# Substitutions in a minibinder against a SnoaL-like protein

The target is a SnoaL-like domain-containing protein from Betaproteobacteria.

Target sequence: MTISQAGADNWLRNYGKAWEEAAPQRAGELFTEDCRYYETPFSEPEIGRDGVAKYWQAVPDSQSDVVFQHMVLAVQGQTVIAHWSASFTRLPSGNHVRLDGVFVLEFTDAGLCSSLREWWHREETPPK

Starting minibinder: GVKLKGKPGNGEELDFDVENMGDEEFEIEKKAFQEYLKRFGARLERQKESGEYPEEELKEQFEELEEDIEEYKEFVKDWHEAKARQ

A model of the two together, with the target as the first chain:
Amino acid sequence: MTISQAGADNWLRNYGKAWEEAAPQRAGELFTEDCRYYETPFSEPEIGRDGVAKYWQAVPDSQSDVVFQHMVLAVQGQTVIAHWSASFTRLPSGNHVRLDGVFVLEFTDAGLCSSLREWWHREETPPK
Amino acid sequence: GVKLKGKPGNGEELDFDVENMGDEEFEIEKKAFQEYLKRFGARLERQKESGEYPEEELKEQFEELEEDIEEYKEFVKDWHEAKARQ
């Protein structure tokens, strides 16, 4: 089965909304119960919906004014490659953060993500 | 603490440059720190009220919150002392 480009775009839109609305539980619901979430290539992944939600608790704890953007670059079977960017204010420092990166996502037939891998660059600067 | 898309390998404490921090920057930094403490405190109270978290884990996190409050107080104090030297 192949995920459609529209389906991938919708999933990424929901991912972005969960981030902008600081909703860790809603972020977890985008994933399978046994998913792997690789924030970096060097660390052990977060496991499952609860792992994702627990990891995302940093969003409501320490981020404000989140803006997320994405563009689906390719869909191959159940694999999606997307460019994304985000910005937010990090707490308690008050620093402005800009992220620019790539997702490689694997989906199930149910439209849930079973694997998220990302690579990104980060710029973080003090407030003005 | 847990950092979503943080700086890899940097677990160092906050290091405000109070000697070079102007009034407007101080107010921004102070408000950001206050917001963090408010959110952290509110989350711990919700977790305590839920009854779903081990008492030992909550105690450790409340102790961390107390340390962060003291760090905030030190930041405010250090800035005013630096300002007075100018």

All structures here are computed, and every effect on binding is a prediction drawn from them, not a measurement.

## Design 1

Changing glutamate 25 to glutamine, isoleucine 28 to alanine and glutamate 29 to asparagine, all in the binder's first helix, greatly boosts predicted affinity. Ala28 still rests on target Pro127, while Gln25 and Asn29 only graze the target. The binder resettles, bringing its Val2 and Leu4 against target Pro92. Shedding negative charge may help, but the three effects cannot be separated. This becomes the working design.

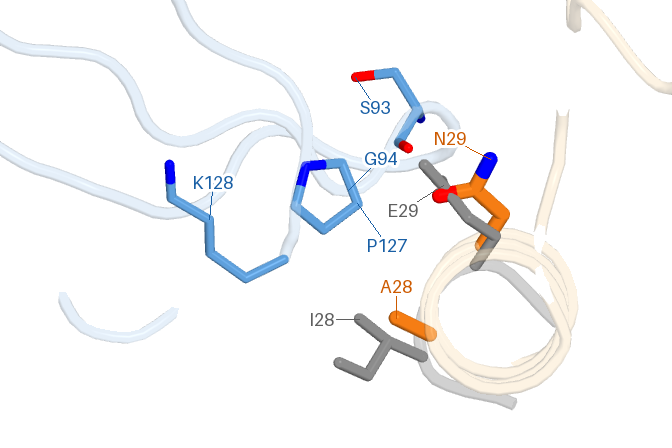
Glutamate 29 to asparagine and isoleucine 28 to alanine near target Ser93, Gly94, Pro127 and Lys128, with old side chains gray, new ones orange and target residues blue. Dashes in these pictures mark polar contacts in a single prediction; the discussion ignores those that don't recur across predictions.

## Design 2

With lysine 7 to proline, glutamine 25 to glutamate and asparagine 29 to glutamate, the variant is predicted to bind far worse than the working design. Lys7, in the binder's N-terminal loop, lay among target Trp19, Tyr55, Trp56 and Val59 and hydrogen-bonded to Tyr15 and Tyr37. Proline makes no lasting contact, and binder Val2 and Leu4 leave target Pro92. Both helix glutamates also return, so the proline need not be the cause.

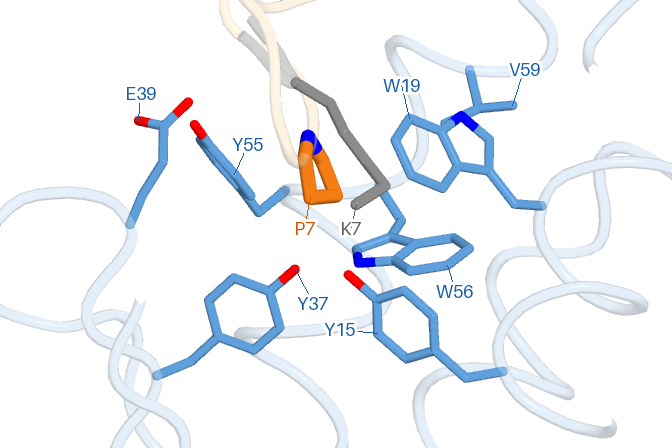
Lysine 7 to proline, with target Tyr15, Trp19, Tyr37, Tyr55, Trp56 and Val59.

## Design 3

After asparagine 29 to arginine alone, predicted binding is stronger. The asparagine hardly reached the target, whereas arginine lies against target Pro127 and hydrogen-bonds to Asn95 and the backbone of Ser93. Its length and hydrogen-bond donors probably explain the gain. Arg29 joins the working design.

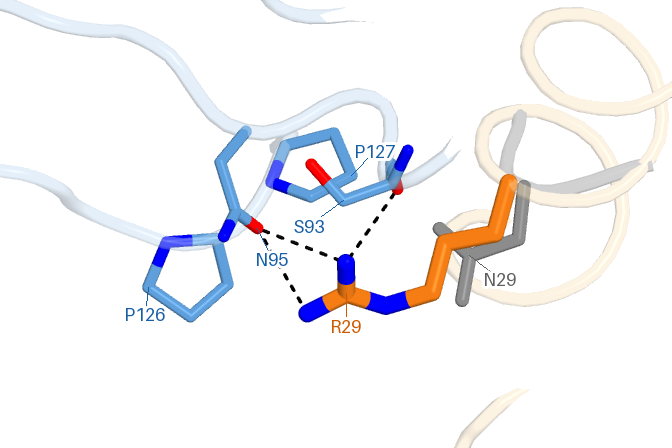
Asparagine 29 to arginine, with target Ser93, Asn95, Pro126 and Pro127.

## Design 4

The lysine 5 to tryptophan variant roughly parallels the working design in modeled binding. This loop lysine only brushed target Ala58 and Arg90, and the large indole likewise just skims Arg90. The binder shifts and its Arg39 loses a hydrogen bond to target Ser64, at no evident cost. Lys5 stays.

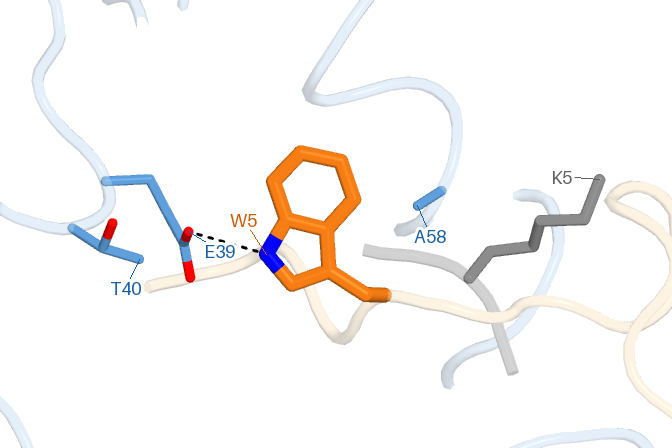
Lysine 5 to tryptophan, with target Glu39, Thr40 and Ala58.

## Design 5

Leucine 14 to methionine, tyrosine 36 to arginine and arginine 43 to lysine are together predicted to reduce affinity. Met14, in the binder's loop, sits more loosely on target Pro92 and Ser93 than leucine did. In the helix, Arg36 keeps the tyrosine's contacts with target Leu91 and Pro92 but loses Ser62. Lys43 retains the salt bridge to target Asp61, yet no longer packs against it or Gln57. Thinner packing plausibly explains the decline, and the substitutions are dropped.

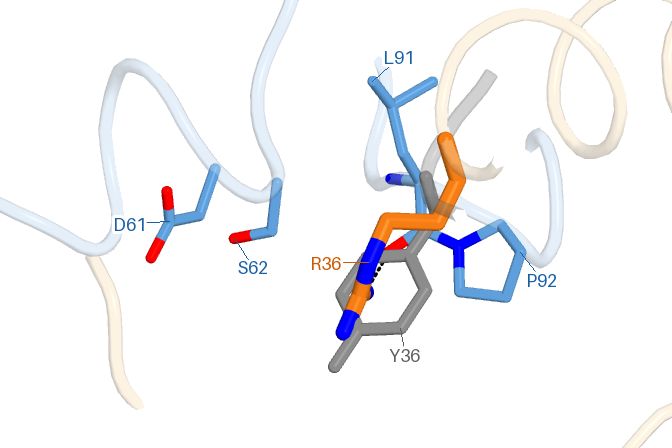
Tyrosine 36 to arginine, with target Asp61, Ser62, Leu91 and Pro92.

## Design 6

With glycine 6 to aspartate, phenylalanine 33 to leucine and arginine 39 to lysine, computed binding seems far weaker than for the working design. Binder Arg39, in the first helix, hydrogen-bonded to target Ser64 and the backbones of Pro60 and Gln63. Lysine keeps only the Pro60 bond, suggesting that an amine cannot span what the guanidinium does. The helix also loses Phe33's packing and backbone hydrogen bond with target Pro92, while Asp6 in the loop merely grazes target Arg90.

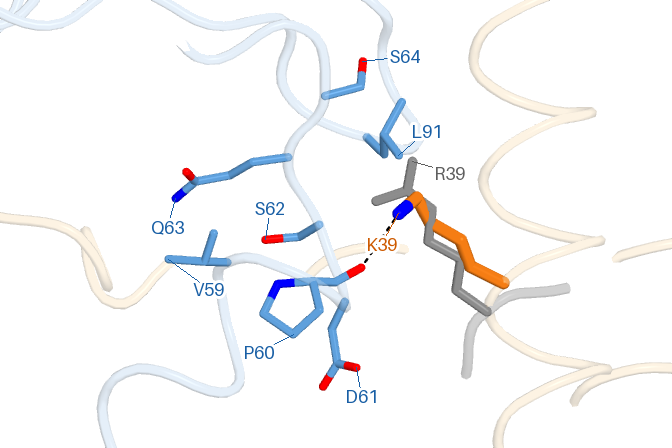
Arginine 39 to lysine, with target Pro60, Gln63, Ser64 and Leu91.

## Design 7

Changing glycine 9 to valine, glutamine 25 to leucine and arginine 43 to histidine severely compromises predicted affinity. Leu25 rests on target Pro127 as glutamine did, and Val9 gives up glycine's faint loop contacts. His43 still packs against target Gln57 and Asp61, but the salt bridge is gone, as expected for a shorter, mostly neutral side chain. That is a likely cost, although valine may also restrict the loop.

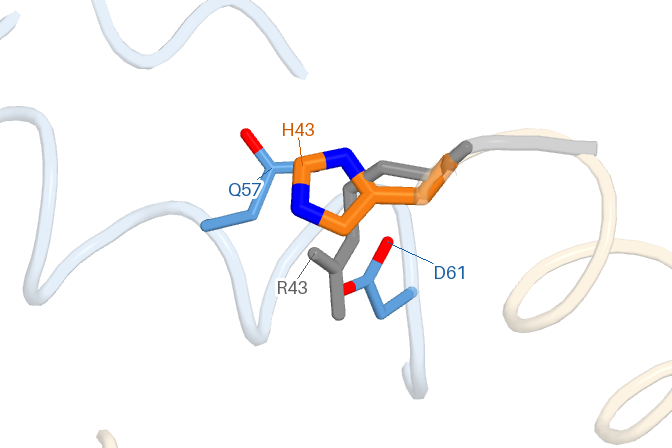
Arginine 43 to histidine, with target Gln57 and Asp61.

## Design 8

The variant with lysine 7 to aspartate, alanine 28 to leucine and arginine 29 to glutamate is predicted to bind much worse than the working design. Asp7 leaves the lysine's aromatic pocket, and the rearranged loop brings binder Lys5 to target Tyr15 and Trp19 instead. Leu28 and Glu29 both lie on target Pro127, but glutamate cannot replace arginine's hydrogen bonds to target Ser93 and Asn95. As in design 2, an acid at 29 accompanies a large loss.

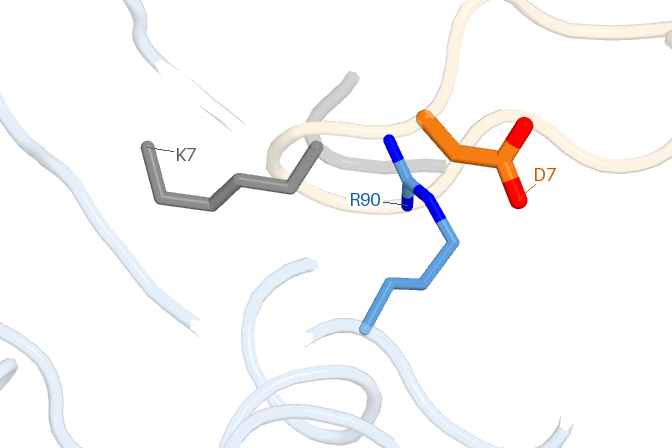
Lysine 7 to aspartate near target Arg90, with the old binder laid onto the new pose.

## Design 9

After lysine 7 to arginine, alanine 32 to valine and arginine 39 to alanine, modeled binding is far weaker. Arg7 reproduces most of the lysine's pocket contacts, and Val32 in the helix gains packing on target Pro92. Ala39, however, holds nothing, and binder Arg29 loses its hydrogen bonds as the pose moves. Truncating Arg39 is the leading suspect, and a filled pocket evidently does not compensate.

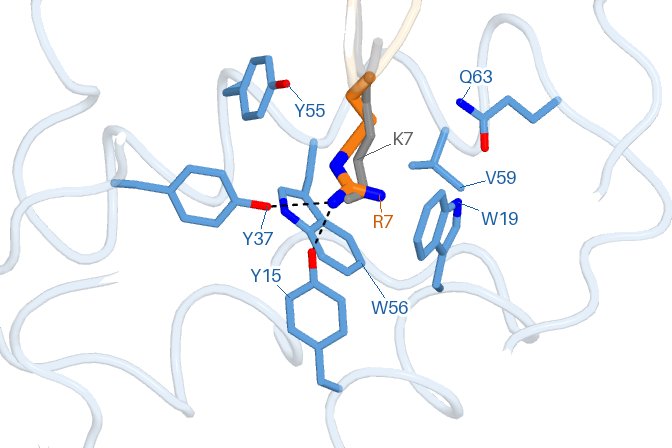
Lysine 7 to arginine, with target Tyr15, Trp19, Tyr37, Tyr55, Trp56 and Gln63.

## Design 10

The variant with glutamate 12 to proline, arginine 39 to threonine and arginine 43 to serine greatly underperforms the working design in predicted binding. Loop position 12 has no steady target contact either way. Thr39 scarcely reaches target Pro60, and Ser43 loses target Gln57 and Asp61 altogether. These small polar side chains appear too short to bridge from the helix to the target.

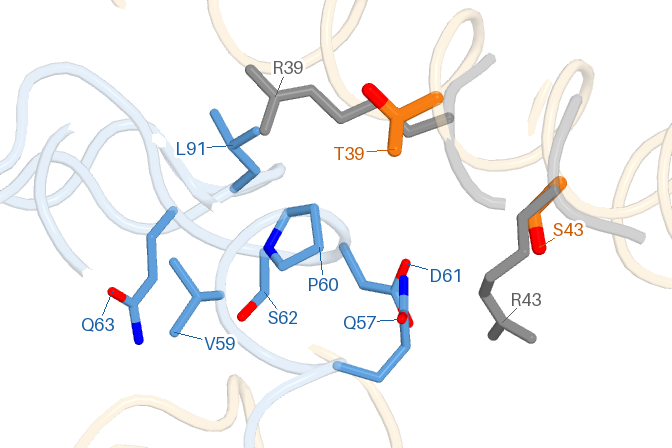
Arginine 39 to threonine and arginine 43 to serine, with target Gln57, Pro60, Asp61, Gln63 and Leu91.

## Design 11

Lysine 7 to phenylalanine, on its own, is predicted to roughly preserve affinity. The ring packs against target Arg122, abandoning the aromatic pocket and the lysine's hydrogen bonds. The contacts do not explain why this costs so little, though the loop may have several comparable arrangements. The working design keeps Lys7.

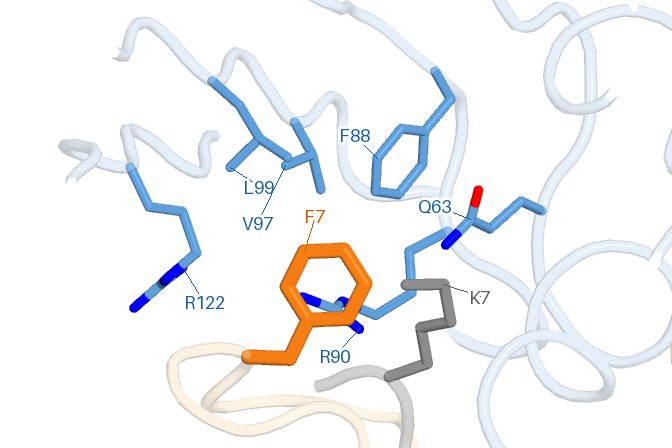
Lysine 7 to phenylalanine among target Gln63, Phe88, Arg90, Leu99 and Arg122, with the old binder laid onto the new pose.

## Design 12

With alanine 32 to methionine, arginine 39 to histidine and arginine 43 to tyrosine, predicted binding strength seems far below that of the working design. The complex cannot be modeled reliably, so there are no new contacts to interpret. Removing both arginines from the helix face that met target Pro60, Asp61 and Gln63 is a plausible cause, though the bulkier Met32 could contribute.

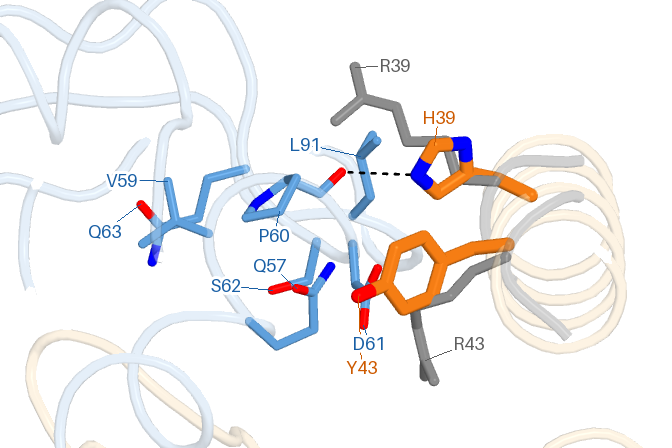
Arginine 39 to histidine and arginine 43 to tyrosine, with target Gln57, Pro60, Asp61 and Gln63.

## Design 13

The lysine 5 to leucine substitution leaves predicted affinity about unchanged. Leucine packs against target Glu39, and the shifted loop puts binder Val2, Lys3 and Leu4 on target Trp19, Tyr55 and Trp120, respectively. Binder Arg39 meanwhile lets go of target Ser64. The extra loop contacts bring no net gain, and leucine is not kept.

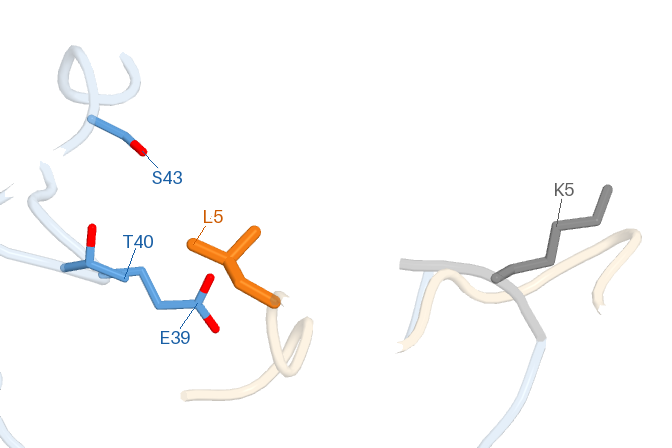
Lysine 5 to leucine near target Glu39, Thr40 and Ser43, with the old binder laid onto the new pose.

## Design 14

With lysine 7 to leucine, proline 8 to tryptophan and alanine 32 to glutamine, the variant is predicted to bind worse than the working design. Leu7 sits outside the pocket, and Trp8 trades proline's contacts with target Arg90, Leu99 and Trp120 for Pro92. Gln32 gains target Leu91, but binder Ala28 leaves target Pro127 and binder Arg29 loses its hydrogen bonds. Since Lys7 proved replaceable, the substitutions at 8 and 32 are likelier causes.

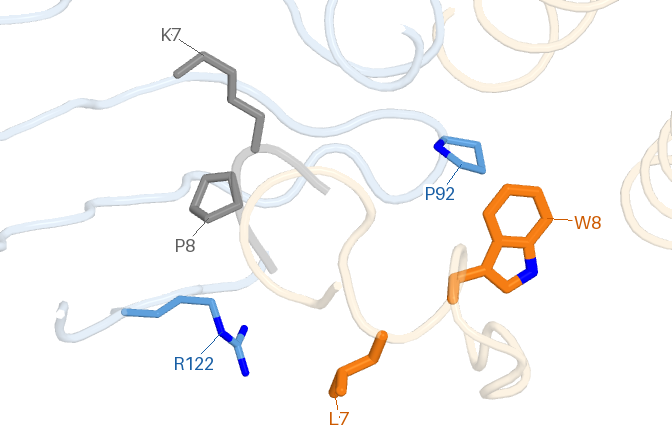
Lysine 7 to leucine and proline 8 to tryptophan near target Pro92 and Arg122, with the old binder laid onto the new pose.

## Design 15

After lysine 5 to arginine, lysine 7 to phenylalanine and glycine 9 to isoleucine, computed binding is about the same. The pocket contacts go, while Arg5 and Phe7 make backbone hydrogen bonds to target Glu39 and Arg90, respectively. Ile9 finds no steady partner. Tolerance of a branched residue here points toward His43 as the problem in design 7. The working design stands.

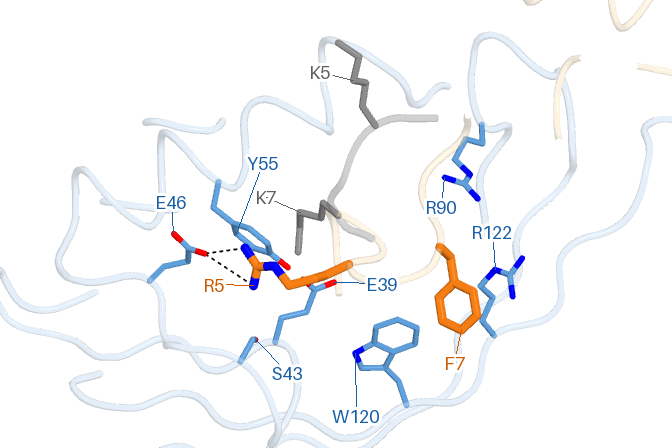
Lysine 5 to arginine and lysine 7 to phenylalanine among target Glu39, Tyr55, Arg90, Trp120 and Arg122, with the old binder laid onto the new pose.

## Design 16

The variant with leucine 4 to methionine, lysine 7 to proline and glutamine 25 to glutamate roughly matches the working design in predicted binding. Loop residue 4 moves from target Arg90 to Glu39, Pro7 only skims target Arg90, and Glu25 loosens the contact with target Pro127. Pro7 and Glu25 also appeared in design 2, so their tolerance here casts suspicion on that design's Glu29. Nothing is carried forward.

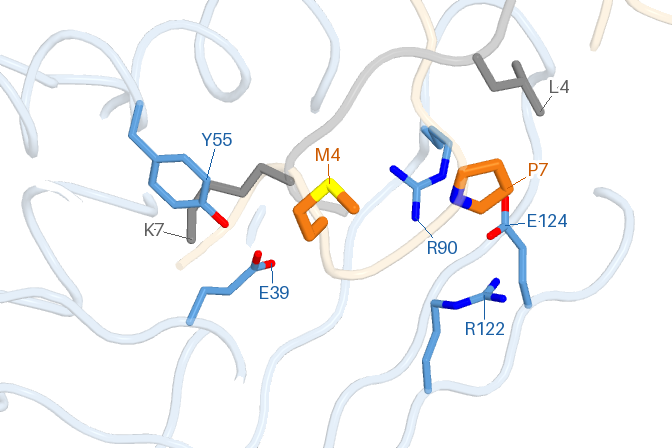
Leucine 4 to methionine and lysine 7 to proline among target Glu39, Tyr55, Arg90 and Arg122, with the old binder laid onto the new pose.

## Design 17

Valine 2 to isoleucine, glutamine 25 to glutamate and alanine 28 to isoleucine are together predicted to enhance affinity. Ile2, near the binder's N terminus, stays on target Pro92, and Ile28 stays on target Pro127, which Glu25 only brushes. Larger hydrophobic side chains may cover these prolines better, but the contacts change too little to assign credit. All three are kept.

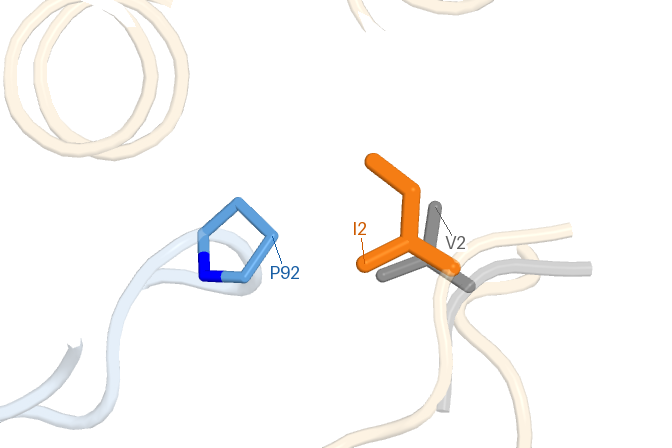
Valine 2 to isoleucine, with target Pro92.

## What this target wants from a binder

Design 17 is the best overall, with a confidently modeled interface and far stronger predicted binding than the start. Positions 25 and 28 have reverted, so the net substitutions are just valine 2 to isoleucine and glutamate 29 to arginine.

Final minibinder: GIKLKGKPGNGEELDFDVENMGDEEFEIRKKAFQEYLKRFGARLERQKESGEYPEEELKEQFEELEEDIEEYKEFVKDWHEAKARQ

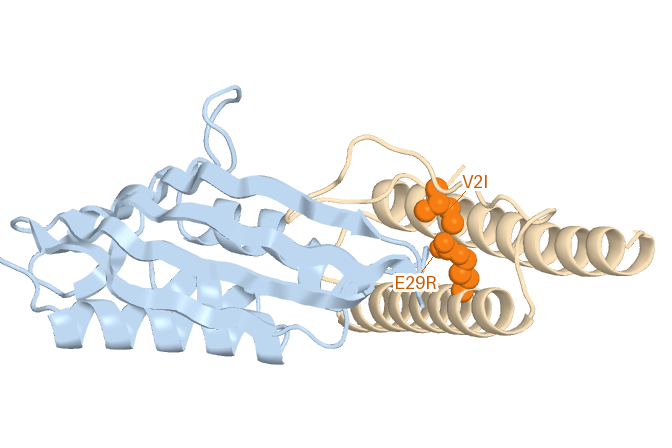
The final complex, with the target pale blue, the binder pale orange and side chains that differ from the start as orange spheres.

The predictions favor three arginines along the binder's first helix. Arg29 donates hydrogen bonds to target Ser93 and Asn95, and is the only gain shown by a single substitution. Arg39 binds the target backbone at Pro60 and Gln63, and Arg43 pairs with target Asp61. Every design replacing Arg39 or Arg43 fares worse, even with lysine, although always alongside other substitutions.

They also favor hydrophobic cover for the target's Leu91, Pro92 and Ser93 loop, supplied by binder Ile2, Leu14, Phe33 and Tyr36, and for target Pro127, supplied by binder Ile28.

The binder's N-terminal loop is more permissive. Lys7 fits the target's aromatic pocket, yet positions 5 and 7 accept quite different side chains without predicted gain or loss. Binder Pro8, against target Leu99 and Trp120, is more safely retained. The predictions argue chiefly against an acid at binder position 29 and against short or uncharged residues at 39 and 43.